Q: How does a binder grip a surface where charged side chains lie among greasy ones, next to a strand whose backbone offers hydrogen bonds? That is the problem at this site on a DUF6883 domain-containing protein from Nitrospiraceae.

The target sequence is: MKRSNAARAIVDVRKLRDYCLSREHPRGQHKARVFQSALGWTAASAEEVRRRLLEVVQREEATFLGSDDCGKRYALDFSVHGPAGPVTVRSLWIVRRDEDFPRFASCYIL

The starting nanobody is: EVQLLESGGGEVQPGGSLRLSCAASGFTVSDYAMSWYRQAPGKQREWVSHIFRNGNIHYAESVKGRFTISRDNAKNTLYLQMSSLRAEDTAVYYCARSLSSGTIVLEGDFKYWGQGTLVTVKP

The two are predicted to dock like this:
């Protein structure tokens, strides 16, 4: 994933607020519980997390995970300082087949 | 220009105490998250402690209860009071300043670093 394309990255705040950090989402609620307990992140944190993800995608090295019909998938890991020390967050990104920039898909604590 | 100058390192016996200082210039220490890191010979740099802009403090588990981070706004200085020192605390200690003033602090936020001060715990 090229750095210039990362500057055009898209993070839809709803994927954070309504999924990764949502205590009510049927598939995301377990992620949200871990984010809250480990880092104190909640749905209210979504915009700040979005801004940090836009920074992370420009400065961290991506790991290529493979291609499928939807596009090319990447992981970007970054360390967040929590109450007892650093915690690694894995963010997952896709570059769609007809696009040349990354879109945020999800994240979770490793 | 942002500068960080560590001092106070030296040799101590196990169980001893040292106070490290980090004199800051070019910014006000209370306006940013400030951190201590350390690097033992042949090892990766590891986080020791943060003090956030709002005064919240976090410690690595390995130093909790033995080390105290603080800042003195009048002297524009960050401190690390170390007590009950052990051989595994031997390292070069670095002061660092974050670019971020928010409540989320990333490892990659620390762009300004001092030169380090050596702490050696000897039998």
């Amino acid at each position: 994933m090229k750095r210039s394309n990362a500057a055009r990255a898209i993070v839809d705040v709803r994927k954070l607020r309504d999924y990764c950090l949502s205590r009510e989402h049927p598939r995301g609620q377990h992620k949200a519980r871990v984010f809250q307990s480990a880092l104190g992140w909640t749905a209210a944190s979504a915009e700040e997390v979005r801004r940090r993800l836009l920074e992370v995608v420009q400065r961290e090295e991506a790991t290529f995970l493979g291609s499928d019909d939807c596009g090319k998938r990447y992981a970007l890991d970054f360390s967040v300082h929590g109450p007892a020390g650093p915690v690694t967050v894995r963010s997952l990104w896709i570059v769609r087949r007809d696009e040349d920039f990354p879109r945020f898909a999800s994240c979770y604590i490793l | 220009e942002v500068q960080l100058l560590e001092s106070g390192g030296g040799e101590v016996q196990p169980g001893g105490s040292l106070r490290l200082s980090c004199a800051a210039s070019g910014f006000t220490v209370s306006d940013y998250a400030m951190s201590w890191y350390r690097q033992a010979p042949g090892k990766q740099r590891e986080w020791v402690s943060h003090i956030f802009r709002n005064g919240n403090i976090h410690y690595a588990e390995s130093v909790k209860g033995r080390f105290t981070i603080s800042r003195d706004n009048a002297k524009n200085t960050l401190y690390l009071q170390m007590s009950s020192l052990r051989a595994e605390d031997t390292a070069v200690y670095y002061c660092a300043r974050s670019l971020s003033s928010g409540t989320i602090v990333l490892e990659g936020d620390f762009k300004y670093w001092g030169q380090g001060t050596l702490v050696t715990v000897k039998p």

A: It has to cover the hydrophobic surface while giving buried polar groups a partner. All structures and binding effects here are computed rather than observed. Residues are numbered sequentially along each chain, without an antibody numbering scheme. Every change is in the binder, and each round is compared with the current lead, the best design so far.

Q: Would the I104V variant, in CDR3, outcompete the starting design?

A: Plausibly not; they are predicted to be evenly matched, so isoleucine stays. It rests against target W41, E48, V49 and R52, with its backbone hydrogen-bonded to E48 and R52. The shorter valine keeps everything except the V49 contact, which seems dispensable.

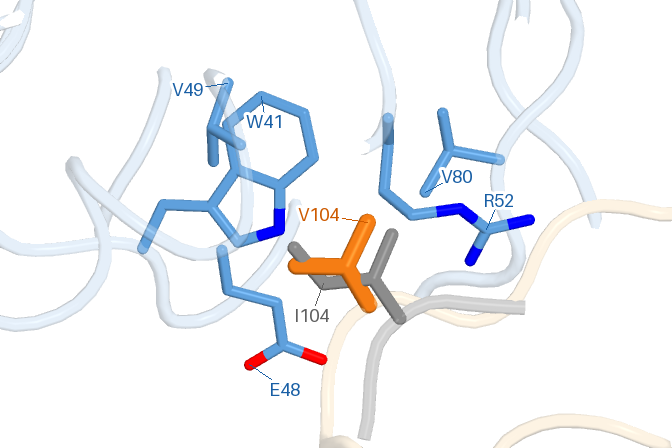
I104V beside target W41, E48, V49 and R52, with the old side chain gray, the new one orange and target residues blue. Throughout, dashed lines are the polar contacts of just the one model drawn; only those that persist from model to model count as bonds in the text.

Q: Does Y59F, in CDR2, leave binding unchanged?

A: Yes, predicted binding is about the same, and the change is not kept. Either ring only grazes target P83 and A84, so the hydroxyl probably contributes little.

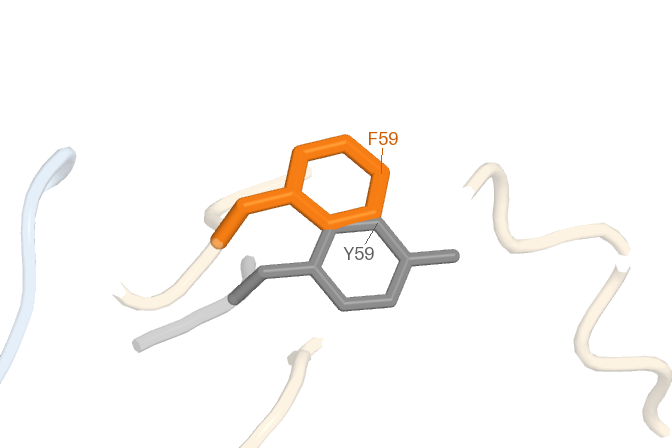
Y59F, with no target residue near enough to draw.

Q: Would D109W, in CDR3, be worth keeping?

A: No, predicted binding declines. The aspartate forms salt bridges with target R52 and R59, although it also lies near the negative E55. The variant cannot be placed reliably, but a bulky neutral ring would forfeit those bridges, which probably outweighs any relief from repulsion.

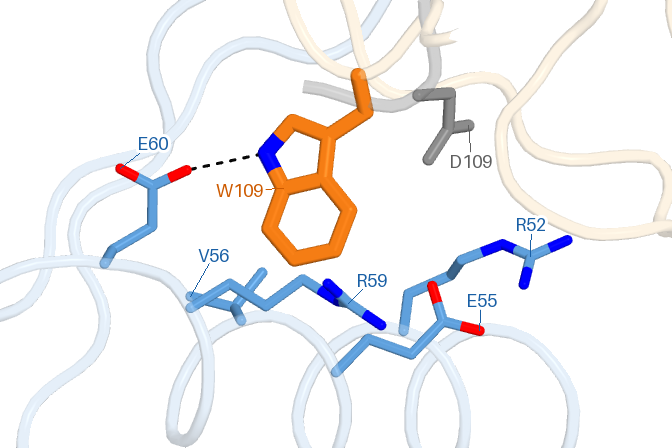
D109W beside target R52, E55 and R59.

Q: How would H50A in CDR2, together with D109R, change engagement with the target?

A: They weaken it in the prediction. Binder H50 lies against target H81, a contact alanine would probably lose, while arginine at 109 would face two positive target arginines. No dependable complex emerges, and the two effects cannot be separated.

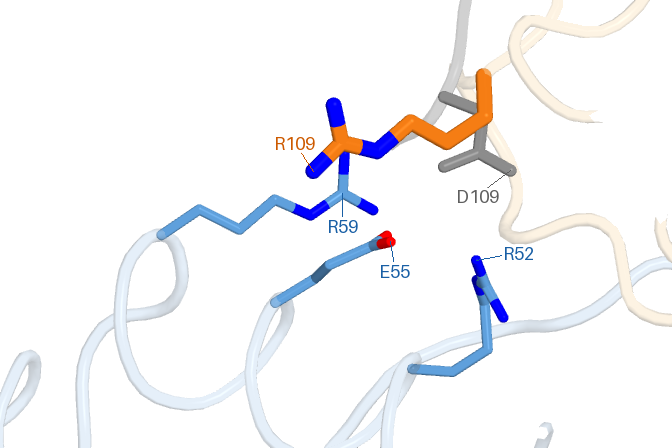
D109R beside target R52, E55 and R59.

Q: Is the CDR3 pair S100D and L106E deleterious?

A: Yes, it is predicted to be severely so. Binder S100 only brushes target R52, whereas L106 nestles against R52, F78 and V80. The variant's position is uncertain, but putting a charge on that largely hydrophobic patch is a plausible cause. This round alone cannot apportion the loss.

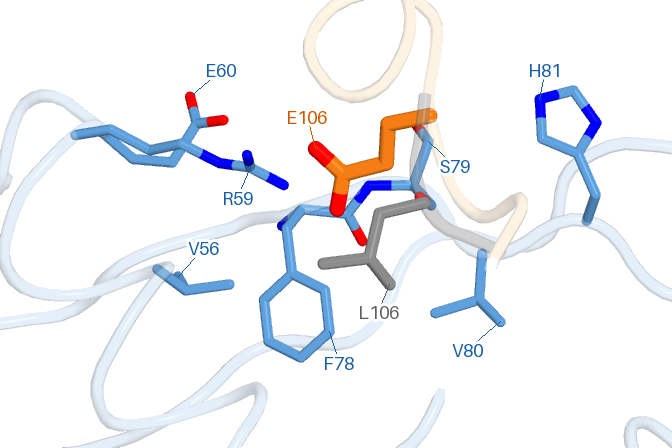
L106E laid onto the earlier pose, near target V56, F78 and V80.

Q: Would L106Q with F110N, both in CDR3, outcompete the current lead?

A: No, it is expected to lose. Polar amides replace both the leucine on the target's F78 and V80 patch and a phenylalanine that skims target H81. With no reliable structure, lost hydrophobic packing is only an inference, and either change could be responsible.

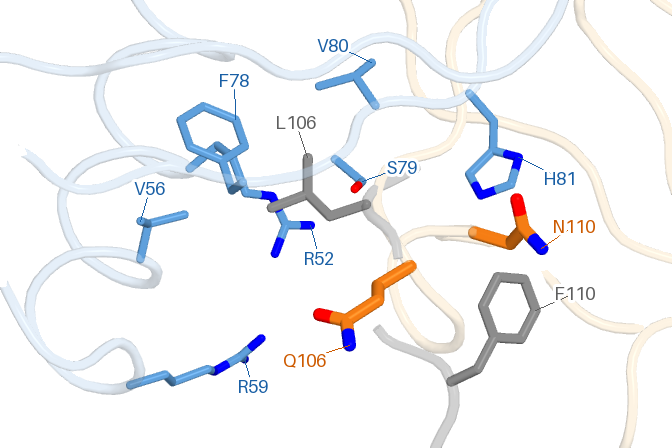
L106Q and F110N beside target R52, F78, V80 and H81.

Q: Does L106E alone leave binding unchanged?

A: No, predicted binding falls sharply, so this change is damaging even without S100D. No convincing bound arrangement appears. Target R52 might seem a partner for glutamate, but stripping water from a carboxylate beside target F78 and V80 probably costs more than that attraction repays.

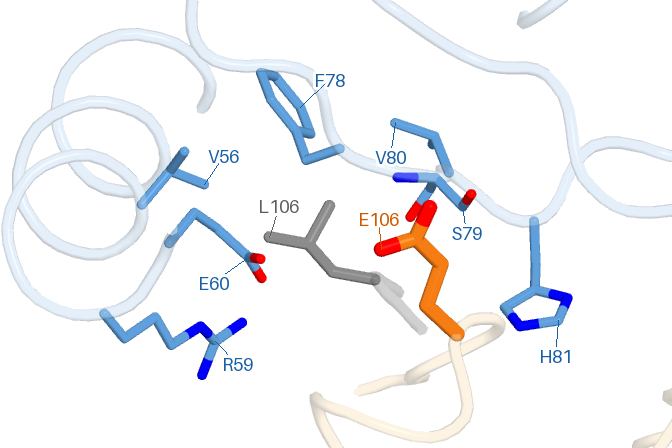
L106E overlaid on the earlier pose, near target F78, S79 and V80.

Q: If G108S were adopted in CDR3, would it be worth keeping?

A: Yes, predicted binding improves, and this becomes the current lead. Glycine makes only glancing contact with target R59, while serine hydrogen-bonds to target E60. That bond may explain the gain, and serine may also make the loop less floppy.

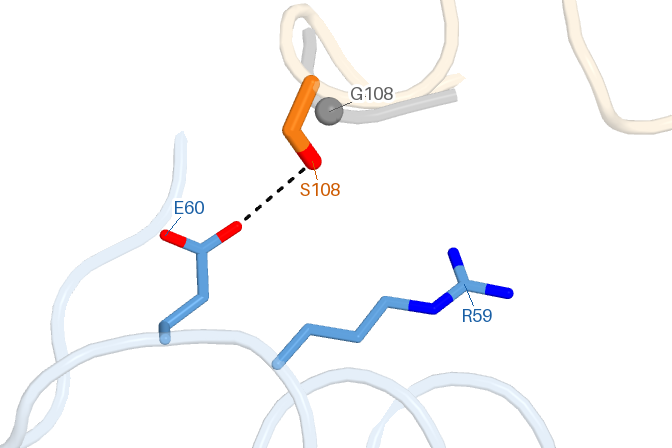
G108S beside target R59 and E60.

Q: How would Y59W with I104Y change engagement?

A: Modelled engagement stays about level, so neither is carried forward. Tryptophan 59 finds no steady target contact. Tyrosine 104 lies against target W41, E48 and V80 and hydrogen-bonds to E48 and R52. The binder shifts: its H50 replaces its Y37 in bonding to target H81, its H58 gains contacts with the target loop, and its T103 loses a backbone bond to target E48. Such gains and losses may cancel.

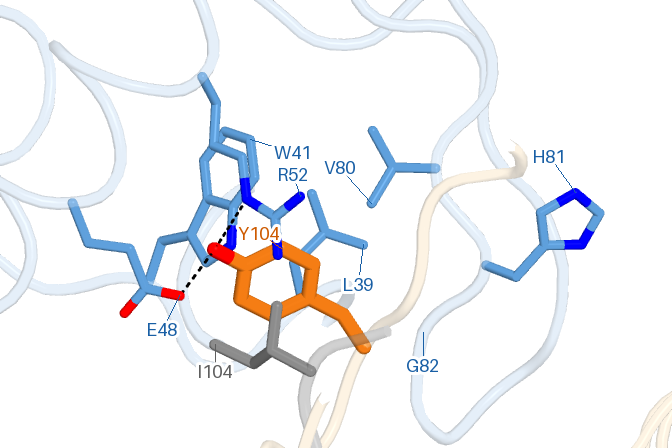
I104Y near target W41, E48, R52 and V80, with the old binder laid onto the new pose.

Q: Is V105N with D109Y, both in CDR3, deleterious?

A: Yes, the predicted loss is large. Binder V105 pairs with target H81 backbone to backbone, which asparagine could do in principle. Tyrosine, however, cannot replace the aspartate's salt bridges. Without a trustworthy structure or either change tested alone, their shares remain unknown.

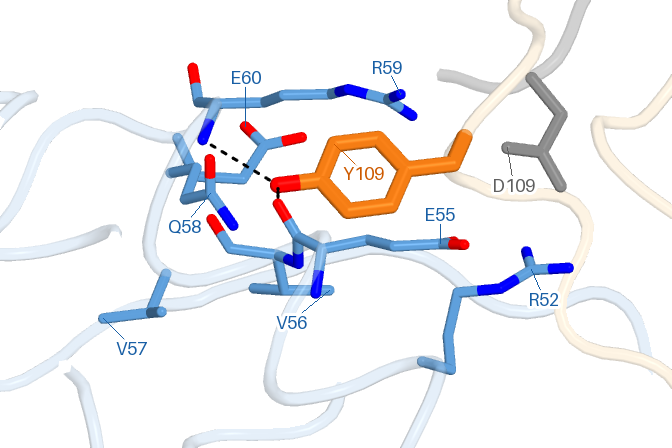
D109Y beside target R52, E55 and R59.

Q: Would T103S, in CDR3, outcompete the current lead?

A: Plausibly not; they look evenly matched in the prediction, and threonine stays. Both residues hydrogen-bond to target E48 through backbone and side chain, suggesting that threonine's extra methyl matters little.

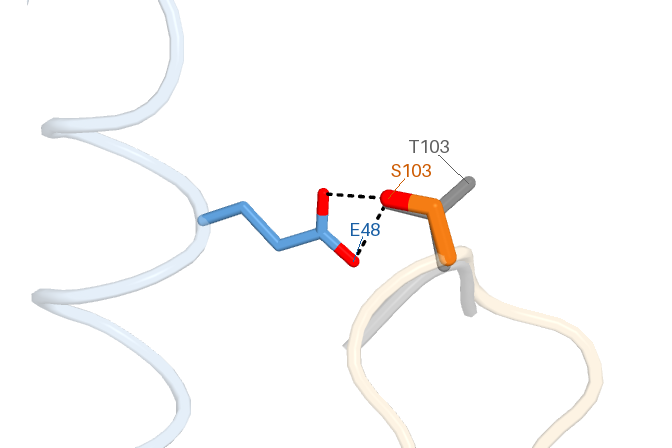
T103S beside target E48.

Q: Does S100G with D109P leave binding unchanged?

A: No, computed binding drops steeply. Serine 100 hardly reaches target R52, but aspartate 109 bridges to both R52 and R59. Proline removes that charge and restricts the backbone, while glycine adds flexibility. Either could disturb CDR3, though the variant's placement is unresolved.

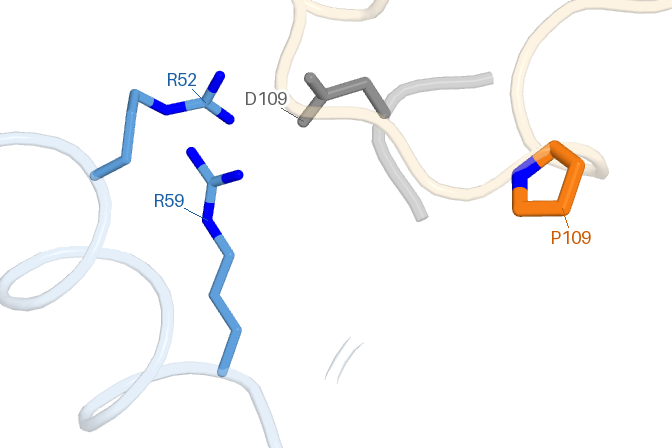
D109P laid onto the earlier pose, beside target R52 and R59.

Q: Would F110R be worth keeping?

A: No, predicted binding declines greatly. The phenylalanine only skims target H81 and the variant has no reliable pose, so the contacts don't explain a loss this large. Perhaps the ring supports the shape of CDR3.

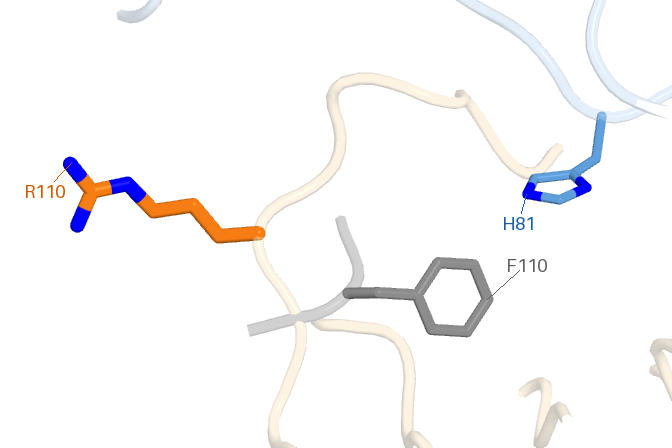
F110R laid onto the earlier pose, beside target H81.

Q: How would I104E change engagement?

A: It is predicted to weaken it drastically. Isoleucine covers target W41 and V49 and sits against E48. The variant has no settled placement, but glutamate would bring a charge onto hydrophobic surface beside another acid. That may be why it fares so differently from the uncharged valine and tyrosine.

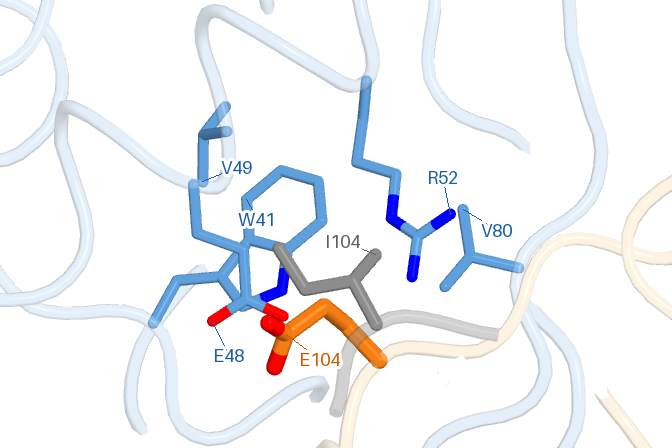
I104E beside target W41, E48, V49 and R52.

Q: Is H58N, in CDR2, deleterious?

A: No, it is predicted to be advantageous, and it joins G108S in the current lead. Asparagine keeps histidine's hydrogen bond to the target's G82 backbone and its contact with P83, and adds A84. Binder F52 now meets target H81 and G82, and binder V105 leans on H81, although binder Y37 loses its bond there. The smaller side chain may let the target loop settle closer.

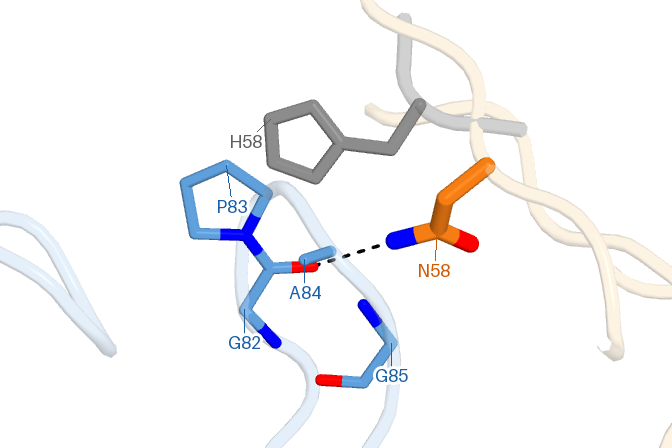
H58N beside target G82, P83, A84 and G85.

Q: Would I104D with D109E outcompete the current lead?

A: No, it is expected to lose badly. Aspartate 104 would put an acid beside target W41 and E48, echoing I104E. Glutamate 109 keeps the charge that pairs with target R52 and R59 but alters its reach. No credible complex emerges, and this pair cannot show whether D109E alone is tolerated.

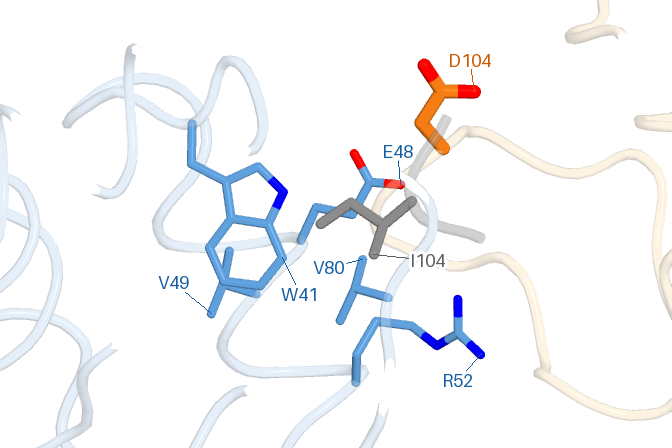
I104D laid onto the earlier pose, near target W41, E48 and V49.

Q: Does S108I leave binding unchanged?

A: No, modelled binding goes down a long way. In the current lead, the serine hydrogen-bonds to target R59. Isoleucine instead presses against target R59 and E60, and binder E107 loses its packing against target H81. A branched, greasy side chain seems ill suited to these charged neighbours, even though it touches them.

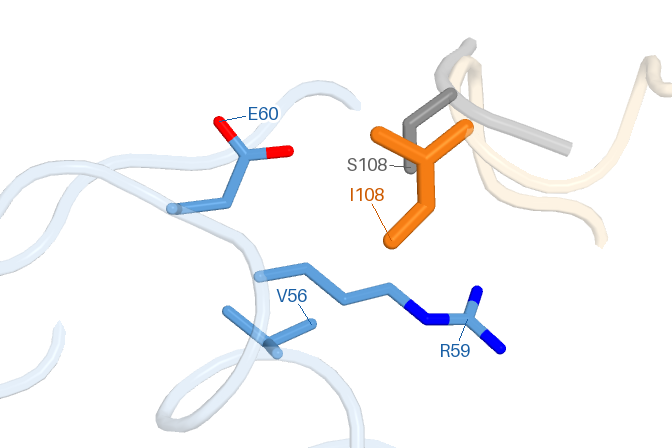
S108I beside target V56, R59 and E60.

Q: If I57Y in CDR2 and S100Y were adopted, would they be worth keeping?

A: Yes, predicted binding improves, and both are kept. Position 57 only grazes target P83 before and after. Serine 100 has no steady target contact, whereas tyrosine reaches out to hydrogen-bond with target E48 and lie against R52. Binder Y37 and H50 gain bonds to target H81, while binder N58 loses its bond to target G82 and binder V105 its packing on H81. The contacts point to Y100, but neither change is tested alone.

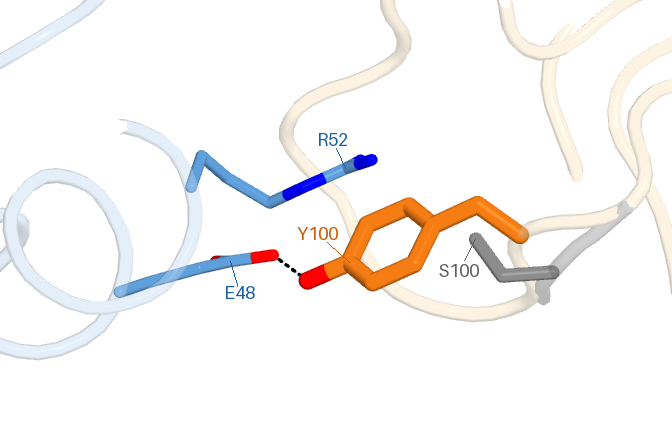
S100Y beside target E48 and R52.

Q: Which design comes out best overall?

A: The one carrying I57Y, H58N, S100Y and G108S. It is predicted to bind far better than the start, and its interface is modelled with confidence.

Its sequence is: EVQLLESGGGEVQPGGSLRLSCAASGFTVSDYAMSWYRQAPGKQREWVSHIFRNGNYNYAESVKGRFTISRDNAKNTLYLQMSSLRAEDTAVYYCARSLYSGTIVLESDFKYWGQGTLVTVKP

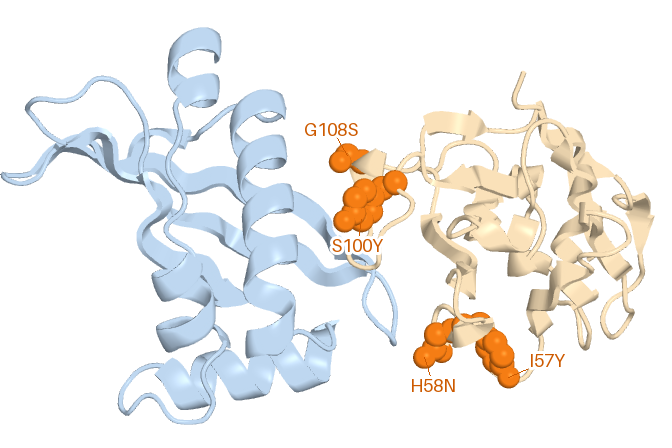
The whole final complex, with the target pale blue, the binder pale orange and side chains that differ from the start as orange spheres.

Q: What does this target want from a binder?

A: The predictions favor a CDR3 that spans the target's helix and strand, with binder V105 and E107 pairing backbone to backbone with target H81 and S79. They favor leucine at 106 against target F78 and V80, an uncharged, largely hydrophobic residue at 104 against target W41, and aspartate at 109 for target R52 and R59.

Around that core, they favor a hydroxyl at 103 for target E48, a small polar serine at 108, phenylalanine at 110, and asparagine at 58 beside the target's P83 loop. Tyrosine at 100 is favored too, at least alongside tyrosine at 57. Binder Y37, W47, H50 and F52 gather around target H81, while binder position 59 appears to accept different aromatic rings.

They disfavor acids at 104 or 106, isoleucine at 108, arginine at 110, and giving up the negative charge at 109.